The starting design was a 67-residue minibinder that lay with its second and third helices against a DUF1798 family protein from Bacillaceae.

Target: MYKVIKKDNNHEQKINRFKESVIKVEMENNILTLSKKLLVDVETAHKRFQLSKEEGVRGDFHSEVKPFADEVKLASDAWRESAGQWIRENRPKNLHANQIETAADYLEVISVQAFFPETSKKRFLDQIQSVEFILNSMIIAVEKTRK

Starting binder: MLTREELRRILEAQKRRLGVRTPDEMVRFFVRLRRAEPEGLSPEEAEEYRALLDVAFEMIGEEFRRS

Here is the predicted structure of the unmutated complex.
């Protein structure tokens, strides 16, 4: 009984360690995919803001703003959850949970602000720079643990 | 079901309570309101909450026009 239990526990431990490794890689791939997607969303928002300023015309809520803001929120929420969990588990030196919350907040705000020509250019660009820094820091942190 | 006018009165009261005055503050108010959508809403309640968010978004545009 005891030896059989020990043998089954060792085999089960190896299977569980493999499953955990696959889950970790899948979570990290998801974080990388979402971070890169959100960087594209930030660039899209920046280009849309430039258009808003150039034309002096607000975005249409139903056909432009809502679809984009909803898509950004969906990706940002998924990213925030996965990135937050990864930081709690890996405790990277130069990337903190409050930065993840800040980036998620700014992503939602800029996804709306981009469509208003009256939005402060300085405030909008400062928020974009902060989000881009945090998203790139997340990518770097994940890629370091893979090496 | 609350009408659009009733939803607007609710939002105006909340806006006053929180001291929301600028267009940028109104955008942040909208974002936080969207995050606060309760879980487990019936389909009718969820549709009403989406209507509330639509009114809040229109109020953003109004704040920019006042500025």
């Amino acid at each position: 009984m005891y030896k059989v239990i020990k043998k089954d526990n060792n085999h089960e431990q190896k299977i569980n360690r493999f499953k955990e490794s696959v889950i970790k890689v899948e979570m990290e791939n998801n974080i990388l995919t979402l971070s890169k997607k959100l960087l594209v969303d930030v660039e899209t928002a920046h280009k849309r803001f430039q258009l808003s300023k150039e034309e002096g015309v607000r975005g249409d809520f139903h056909s432009e703003v809502k679809p984009f803001a909803d898509e950004v929120k969906l990706a940002s929420d998924a990213w925030r959850e996965s990135a937050g969990q990864w930081i709690r588990e890996n405790r990277p030196k130069n990337l903190h949970a409050n930065q993840i919350e800040t980036a998620a907040d700014y992503l939602e705000v800029i996804s709306v602000q981009a469509f208003f020509p009256e939005t402060s250019k300085k405030r909008f660009l400062d928020q974009i720079q902060s989000v881009e820094f945090i998203l790139n820091s997340m990518i770097i942190a994940v890629e370091k643990t893979r090496k | 079901m609350l009408t659009r006018e009733e939803l607007r009165r609710i939002l105006e009261a909340q806006k006053r309570r929180l001291g929301v005055r600028t267009p940028d503050e109104m955008v942040r108010f909208f974002v936080r309101l969207r995050r606060a959508e309760p879980e487990g809403l019936s389909p009718e309640e969820a549709e009403e909450y989406r209507a509330l968010l639509d009114v809040a978004f229109e109020m953003i545009g109004e704040e920019f026009r006042r500025s």

All structures and outcomes here were computed, and none was confirmed by experiment.

On binder helix 2, Val27, Phe30 and Val31 covered the target's Val109 and Val112, flanked by salt bridges from binder Asp24, Arg28, Arg34 and Arg35. On helix 3, Phe57, Ile60 and Phe64 gathered around target Phe116. Each design added substitutions to the best binder so far, called the baseline.

The first design was D24H/I60Y. Asp24 had formed a salt bridge with target Arg123, and Ile60 had rested on target Phe116. With this pair, the modelled complex seemed more loosely bound. No reliable pose emerged, so a lost charge pair and crowding by tyrosine were only possible explanations.

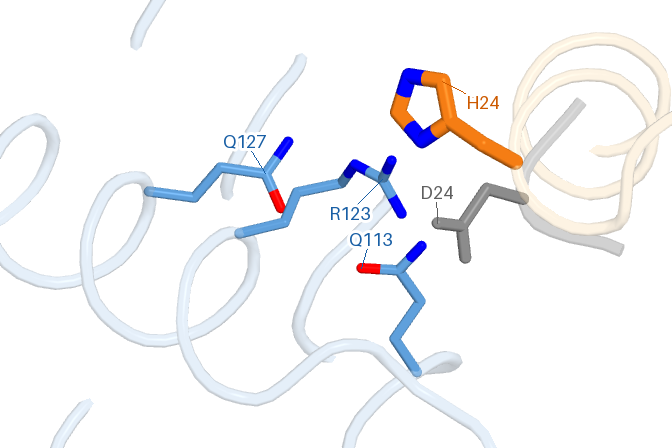
D24H beside target Gln113, Arg123 and Gln127, with the old side chain gray, the new one orange and target residues blue. The close-ups each come from a single predicted structure, whose polar contacts are dashed; a bond that most other predictions lack is treated as absent in the text.

R35K/F57Y altered an arginine bridging target Asp105 and Glu108, and a ring touching target Phe61, Val65 and Phe116. Against the baseline, the prediction was worse, with the binder's placement uncertain. Lysine may have spanned the acids poorly, or the added hydroxyl may not have suited a nonpolar patch.

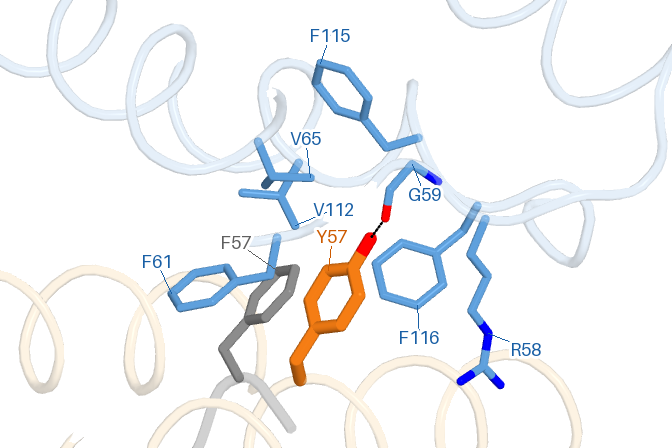
F57Y among target Phe61, Val65, Val112 and Phe116.

F57W/R65E enlarged that same ring and reversed the charge of Arg65, which sat near target Arg58. This variant was predicted to be a far stronger binder and became the baseline. The pose shifted, setting Trp57 against target Phe61 and Val112, while Glu65 had no stable partner. Relief of charge repulsion, a broader ring or both could have helped.

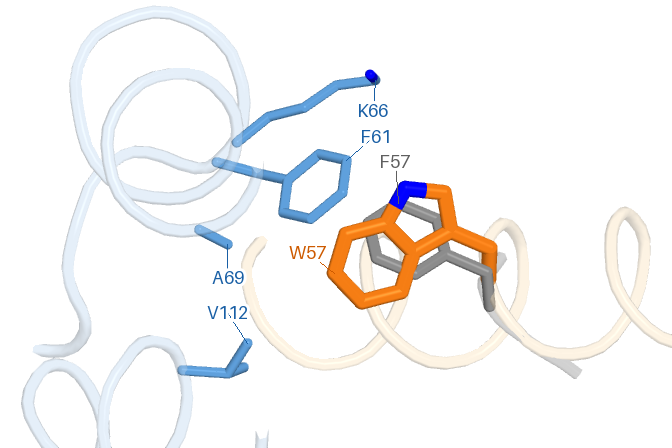
F57W near target Phe61 and Val112, with the old binder laid onto the new pose.

P23M/D24T replaced a proline lying on target Phe116 and an aspartate now touching target Gln113 and Thr119. Predicted binding dropped sharply. Met23 still reached Phe116, but Thr24 only grazed the target, and binder Arg35 lost its bridge to target Asp105. Losing the acid or the rigid proline may have unsettled helix 2.

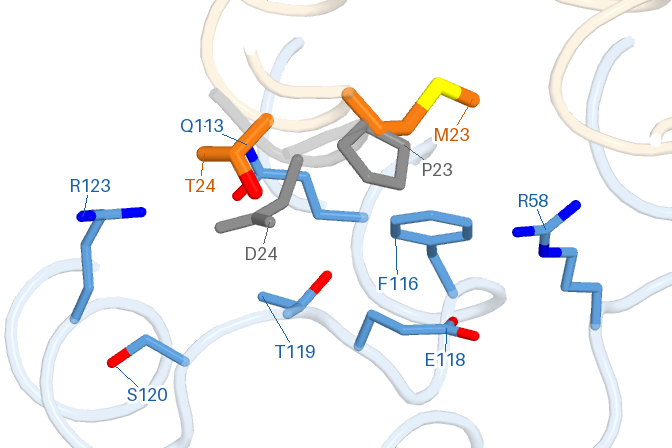
P23M/D24T near target Gln113, Phe116, Thr119 and Arg123.

D24R/F64A changed the same aspartate and trimmed a ring nestled among target residues including Phe61, Val112 and Phe116. The modelled complex seemed much more loosely bound and had no dependable pose. Alanine probably left a hydrophobic gap, and Arg24 may have repelled target Arg123.

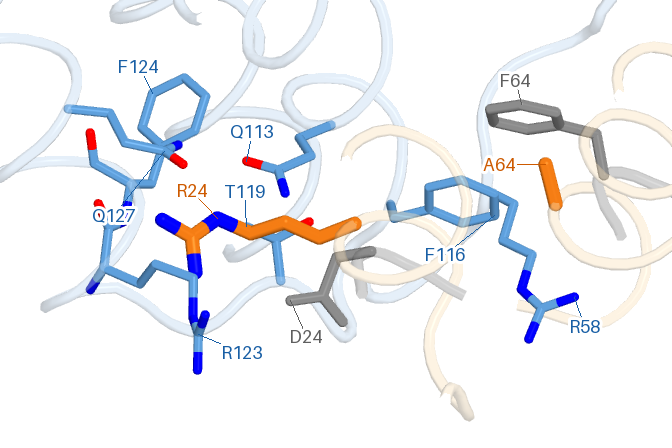
D24R/F64A near target Gln113, Phe116 and Arg123, with the variant laid onto the earlier pose.

R50D/D54K reversed two helix 3 charges, neither in steady contact with the target. The prediction came out far better than the baseline, and both substitutions were carried forward. In a shifted pose, Asp50 hydrogen-bonded to target His62, Lys54 lay against target Phe61 and His62, and binder Phe30 met target Phe61 and Val112. The pair likely helped by extending the interface along helix 3.

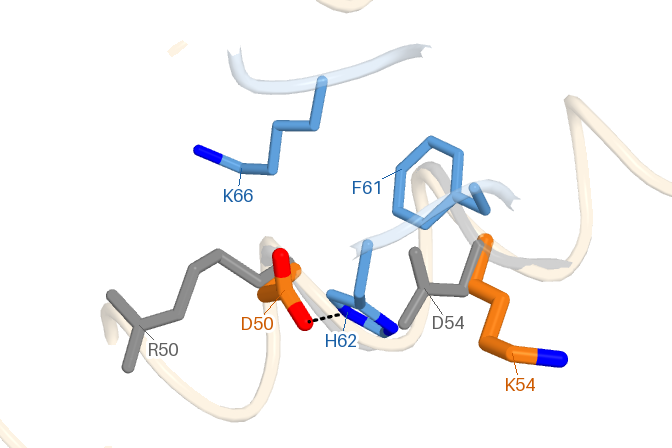
R50D/D54K near target Phe61, His62 and Lys66, with the old binder laid onto the new pose.

K54G/G61Q removed that lysine and replaced Gly61, whose backbone hydrogen-bonded to target Arg58. The variant was predicted to be a weaker binder. Gln61 reached target Phe61, but Gly54 held nothing, and the pose moved so that binder Phe30 lost its packing. The new contact apparently did not repay those losses.

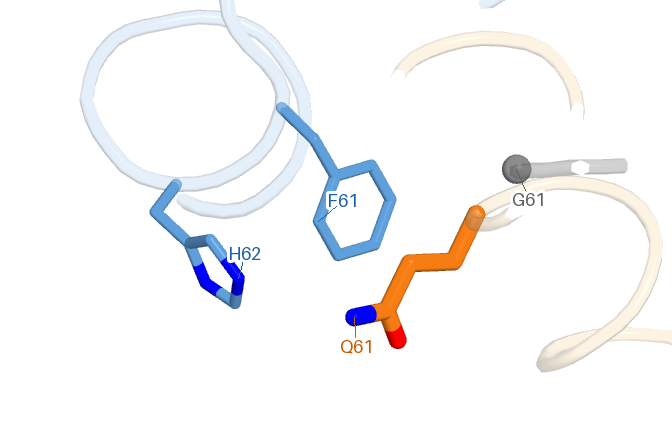
G61Q near target Phe61 and His62, with the old binder laid onto the new pose.

R28L/R34D replaced two arginines: Arg28 had paired with target Asp105, and Arg34 with target Asp70 and the backbone of Ala69. Computed binding fell. In a different pose, Leu28 touched target Glu108, Val109 and Val112, while Asp34 went unpartnered. An acid probably fitted poorly beside Asp70.

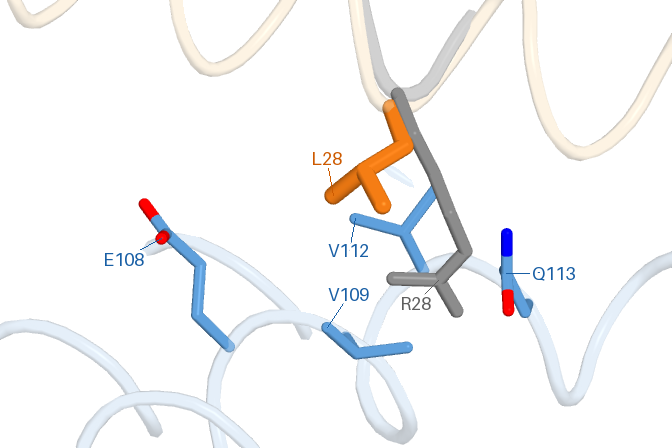
R28L near target Glu108, Val109 and Val112, with the old binder laid onto the new pose.

V31I/R35N changed a valine resting on target Glu108 and Val109, and the arginine bridging target Asp105 and Glu108. The modelled complex seemed about as tightly bound, so the baseline stayed. Ile31 kept the valine's contacts, and Asn35 touched target Lys73 and hydrogen-bonded to Glu108. Binder Arg34 switched its bridge from target Asp70 to Glu108, perhaps compensating for the missing charge.

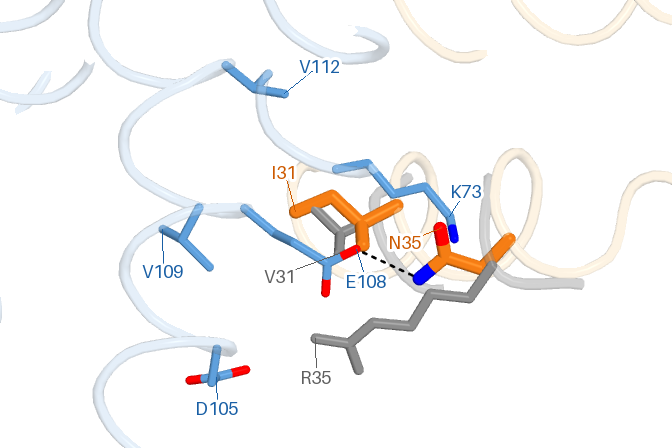
V31I/R35N near target Lys73, Asp105, Glu108 and Val109.

D50L/L53N exchanged the aspartate bonded to target His62 and a leucine that brushed target Phe61. Relative to the baseline, the prediction was far worse. Neither new residue engaged the target, and binder Phe30 lost its packing as the pose shifted. A polar contact at position 50 may have helped hold the binder in register.

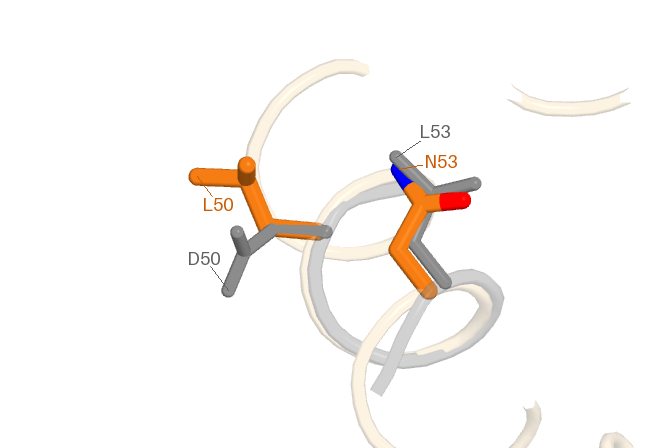
D50L/L53N, with the old binder laid onto the new pose and no target residue close enough to draw.

R28K/R34E returned to the arginines paired with target Asp105 and Asp70. This variant was expected to be a much weaker binder and could not be placed reliably. Lysine preserved a positive charge, so glutamate facing Asp70 was the likelier cause, although neither was tested alone.

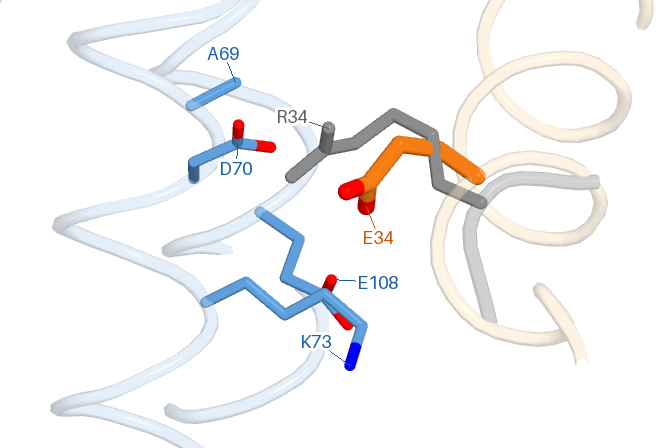
R34E near target Ala69, Asp70 and Glu108, with the variant laid onto the earlier pose.

F30E/R34F replaced the ring covering target Phe61 and Val112, along with the arginine at target Ala69 and Asp70. Predicted binding fell steeply, leaving no trustworthy pose. A charge on a nonpolar patch and a ring in place of a salt bridge were both plausible mismatches.

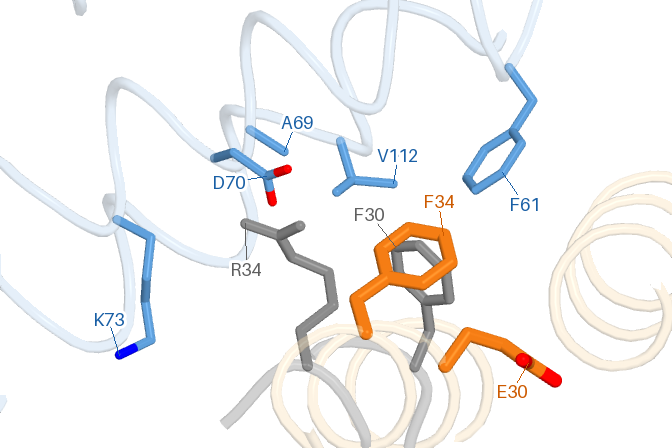
F30E/R34F near target Phe61, Ala69, Asp70 and Val112.

R34M/F64H changed that arginine again, together with the ring lying on target Phe116, Glu118 and Thr119. The modelled complex seemed far more loosely bound. Met34 touched only target Lys66, while His64 kept part of the ring's packing and hydrogen-bonded to target Gln113. That bond apparently could not offset the lost salt bridge and reduced nonpolar contact.

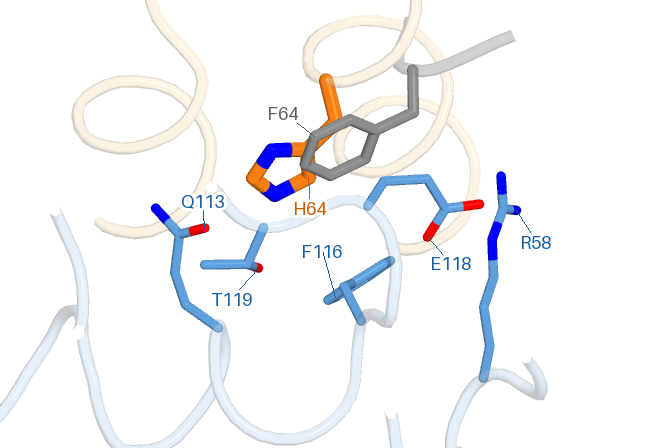
F64H near target Gln113, Phe116, Glu118 and Thr119.

W57L/G61D altered the tryptophan, now on target Phe61, Val65 and Phe116, and the glycine bonded to target Arg58. The computed result was far worse than the baseline. Leu57 missed Val65, and Asp61 formed a bridge to Arg58 while binder Glu65 lost its own. Thinner packing or competition between the acids could have been responsible.

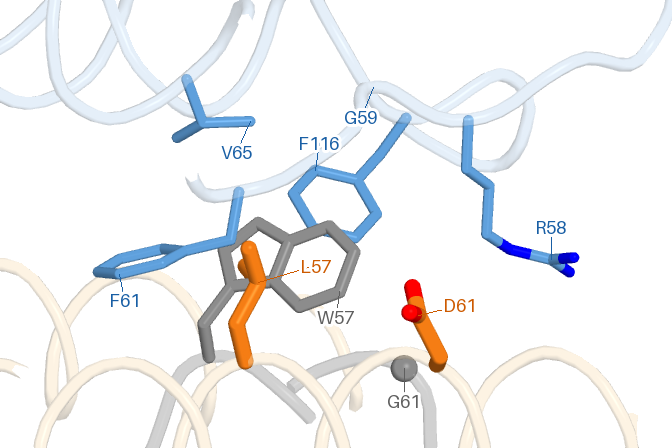
W57L/G61D near target Arg58, Phe61, Val65 and Phe116.

R34K/E65K put lysines in place of the residues bridging target Asp70 and Arg58. The variant was predicted to be a far weaker binder. Lys34 kept the Asp70 bridge but not the hydrogen bond to target Ala69, and Lys65 found no partner. Both that missing bond and a positive charge near Arg58 may have mattered.

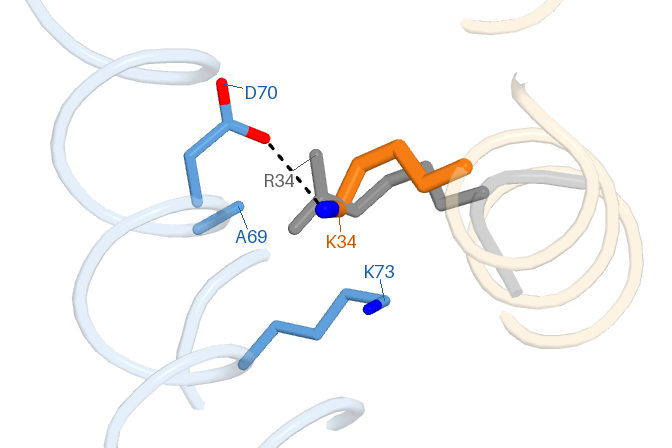
R34K near target Ala69, Asp70 and Lys73.

W57M/I60V shrank two residues on target Phe116, the tryptophan also touching target Phe61 and Val65. Computed binding dropped greatly. Both replacements kept those partners, while binder Asp50 moved from target His62 to Lys66. The contacts did not explain so large a loss.

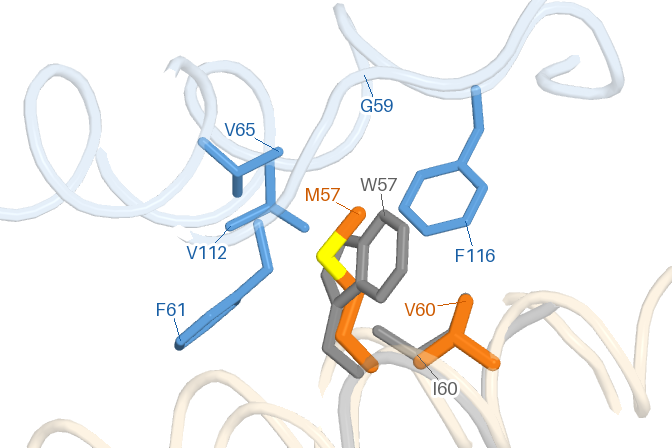
W57M/I60V near target Phe61, Val65 and Phe116.

R28K/W57L changed the arginine at target Asp105 and Val109, and the same tryptophan. The modelled complex seemed more tightly bound, and this became the baseline. Lys28 only skimmed Val109, but Leu57 retained target Phe61, Val65 and Phe116. Binder Leu53 settled onto Phe61, and Asp50 traded target His62 for a bridge to Lys66. Similar rearrangements had accompanied W57M/I60V, so they alone could not explain the gain. Leucine's success here suggested that G61D had contributed to the loss with W57L/G61D.

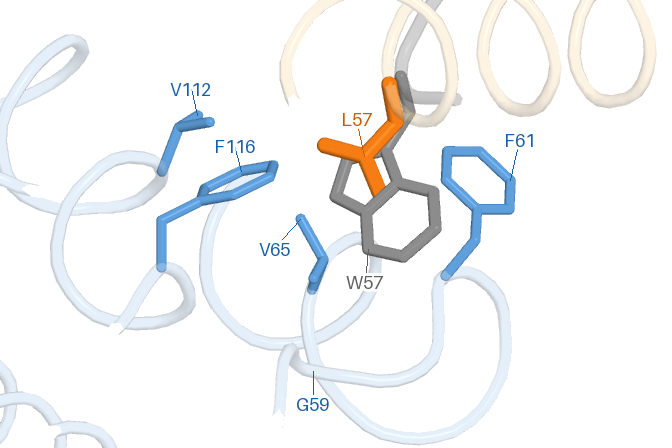
W57L near target Phe61, Val65, Val112 and Phe116.

R34N/E65W replaced the salt-bridge partners of target Asp70 and Arg58 with neutral residues. Against the new baseline, the prediction was far worse, and no pose was convincing. Removing a charge pair from each helix was the likely reason.

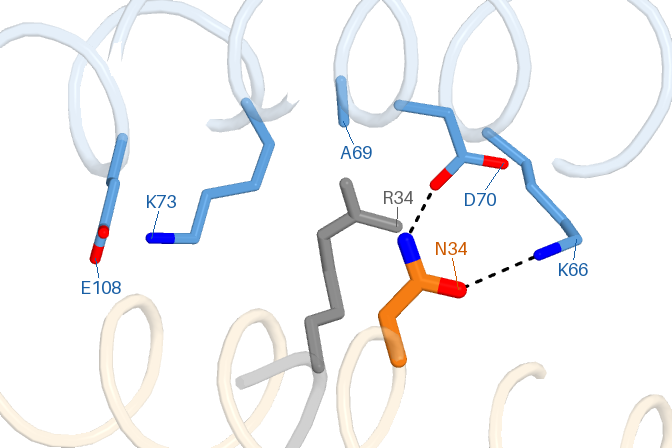
R34N near target Ala69, Asp70, Lys73 and Glu108.

The best design overall carried R28K/R50D/D54K/F57L/R65E. Its interface was modelled with confidence, and it was predicted to bind far better than the start.

Final binder: MLTREELRRILEAQKRRLGVRTPDEMVKFFVRLRRAEPEGLSPEEAEEYDALLKVALEMIGEEFERS

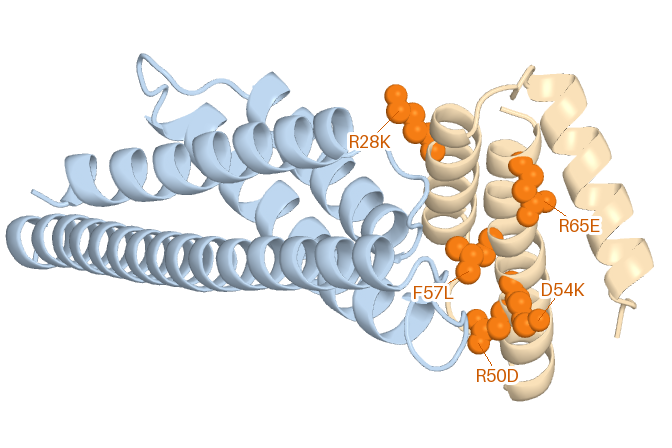
The final complex, with the target pale blue, the binder pale orange and side chains that differ from the start as orange spheres.

The predictions favored a nonpolar center, with binder Val27, Phe30 and Val31 over target Val109 and Val112, and binder Leu53, Leu57, Ile60 and Phe64 over target Phe61 and Phe116. Position 57 accepted leucine or tryptophan, depending on the accompanying substitution. Around that center they favored Asp24 facing target Arg123, Arg34 facing target Asp70, Asp50 near target His62 or Lys66, Lys54 along target Phe61, and Glu65 facing target Arg58, with glycine kept at binder position 61. Binder positions 28 and 35 appeared more forgiving.

Every design that replaced Arg34 was predicted to bind less well, even with lysine, though each also carried a second substitution. With the same caution, the predictions argued against like charges facing target Arg58, Asp70 or Arg123, and against small or polar replacements for binder Phe30 and Phe64.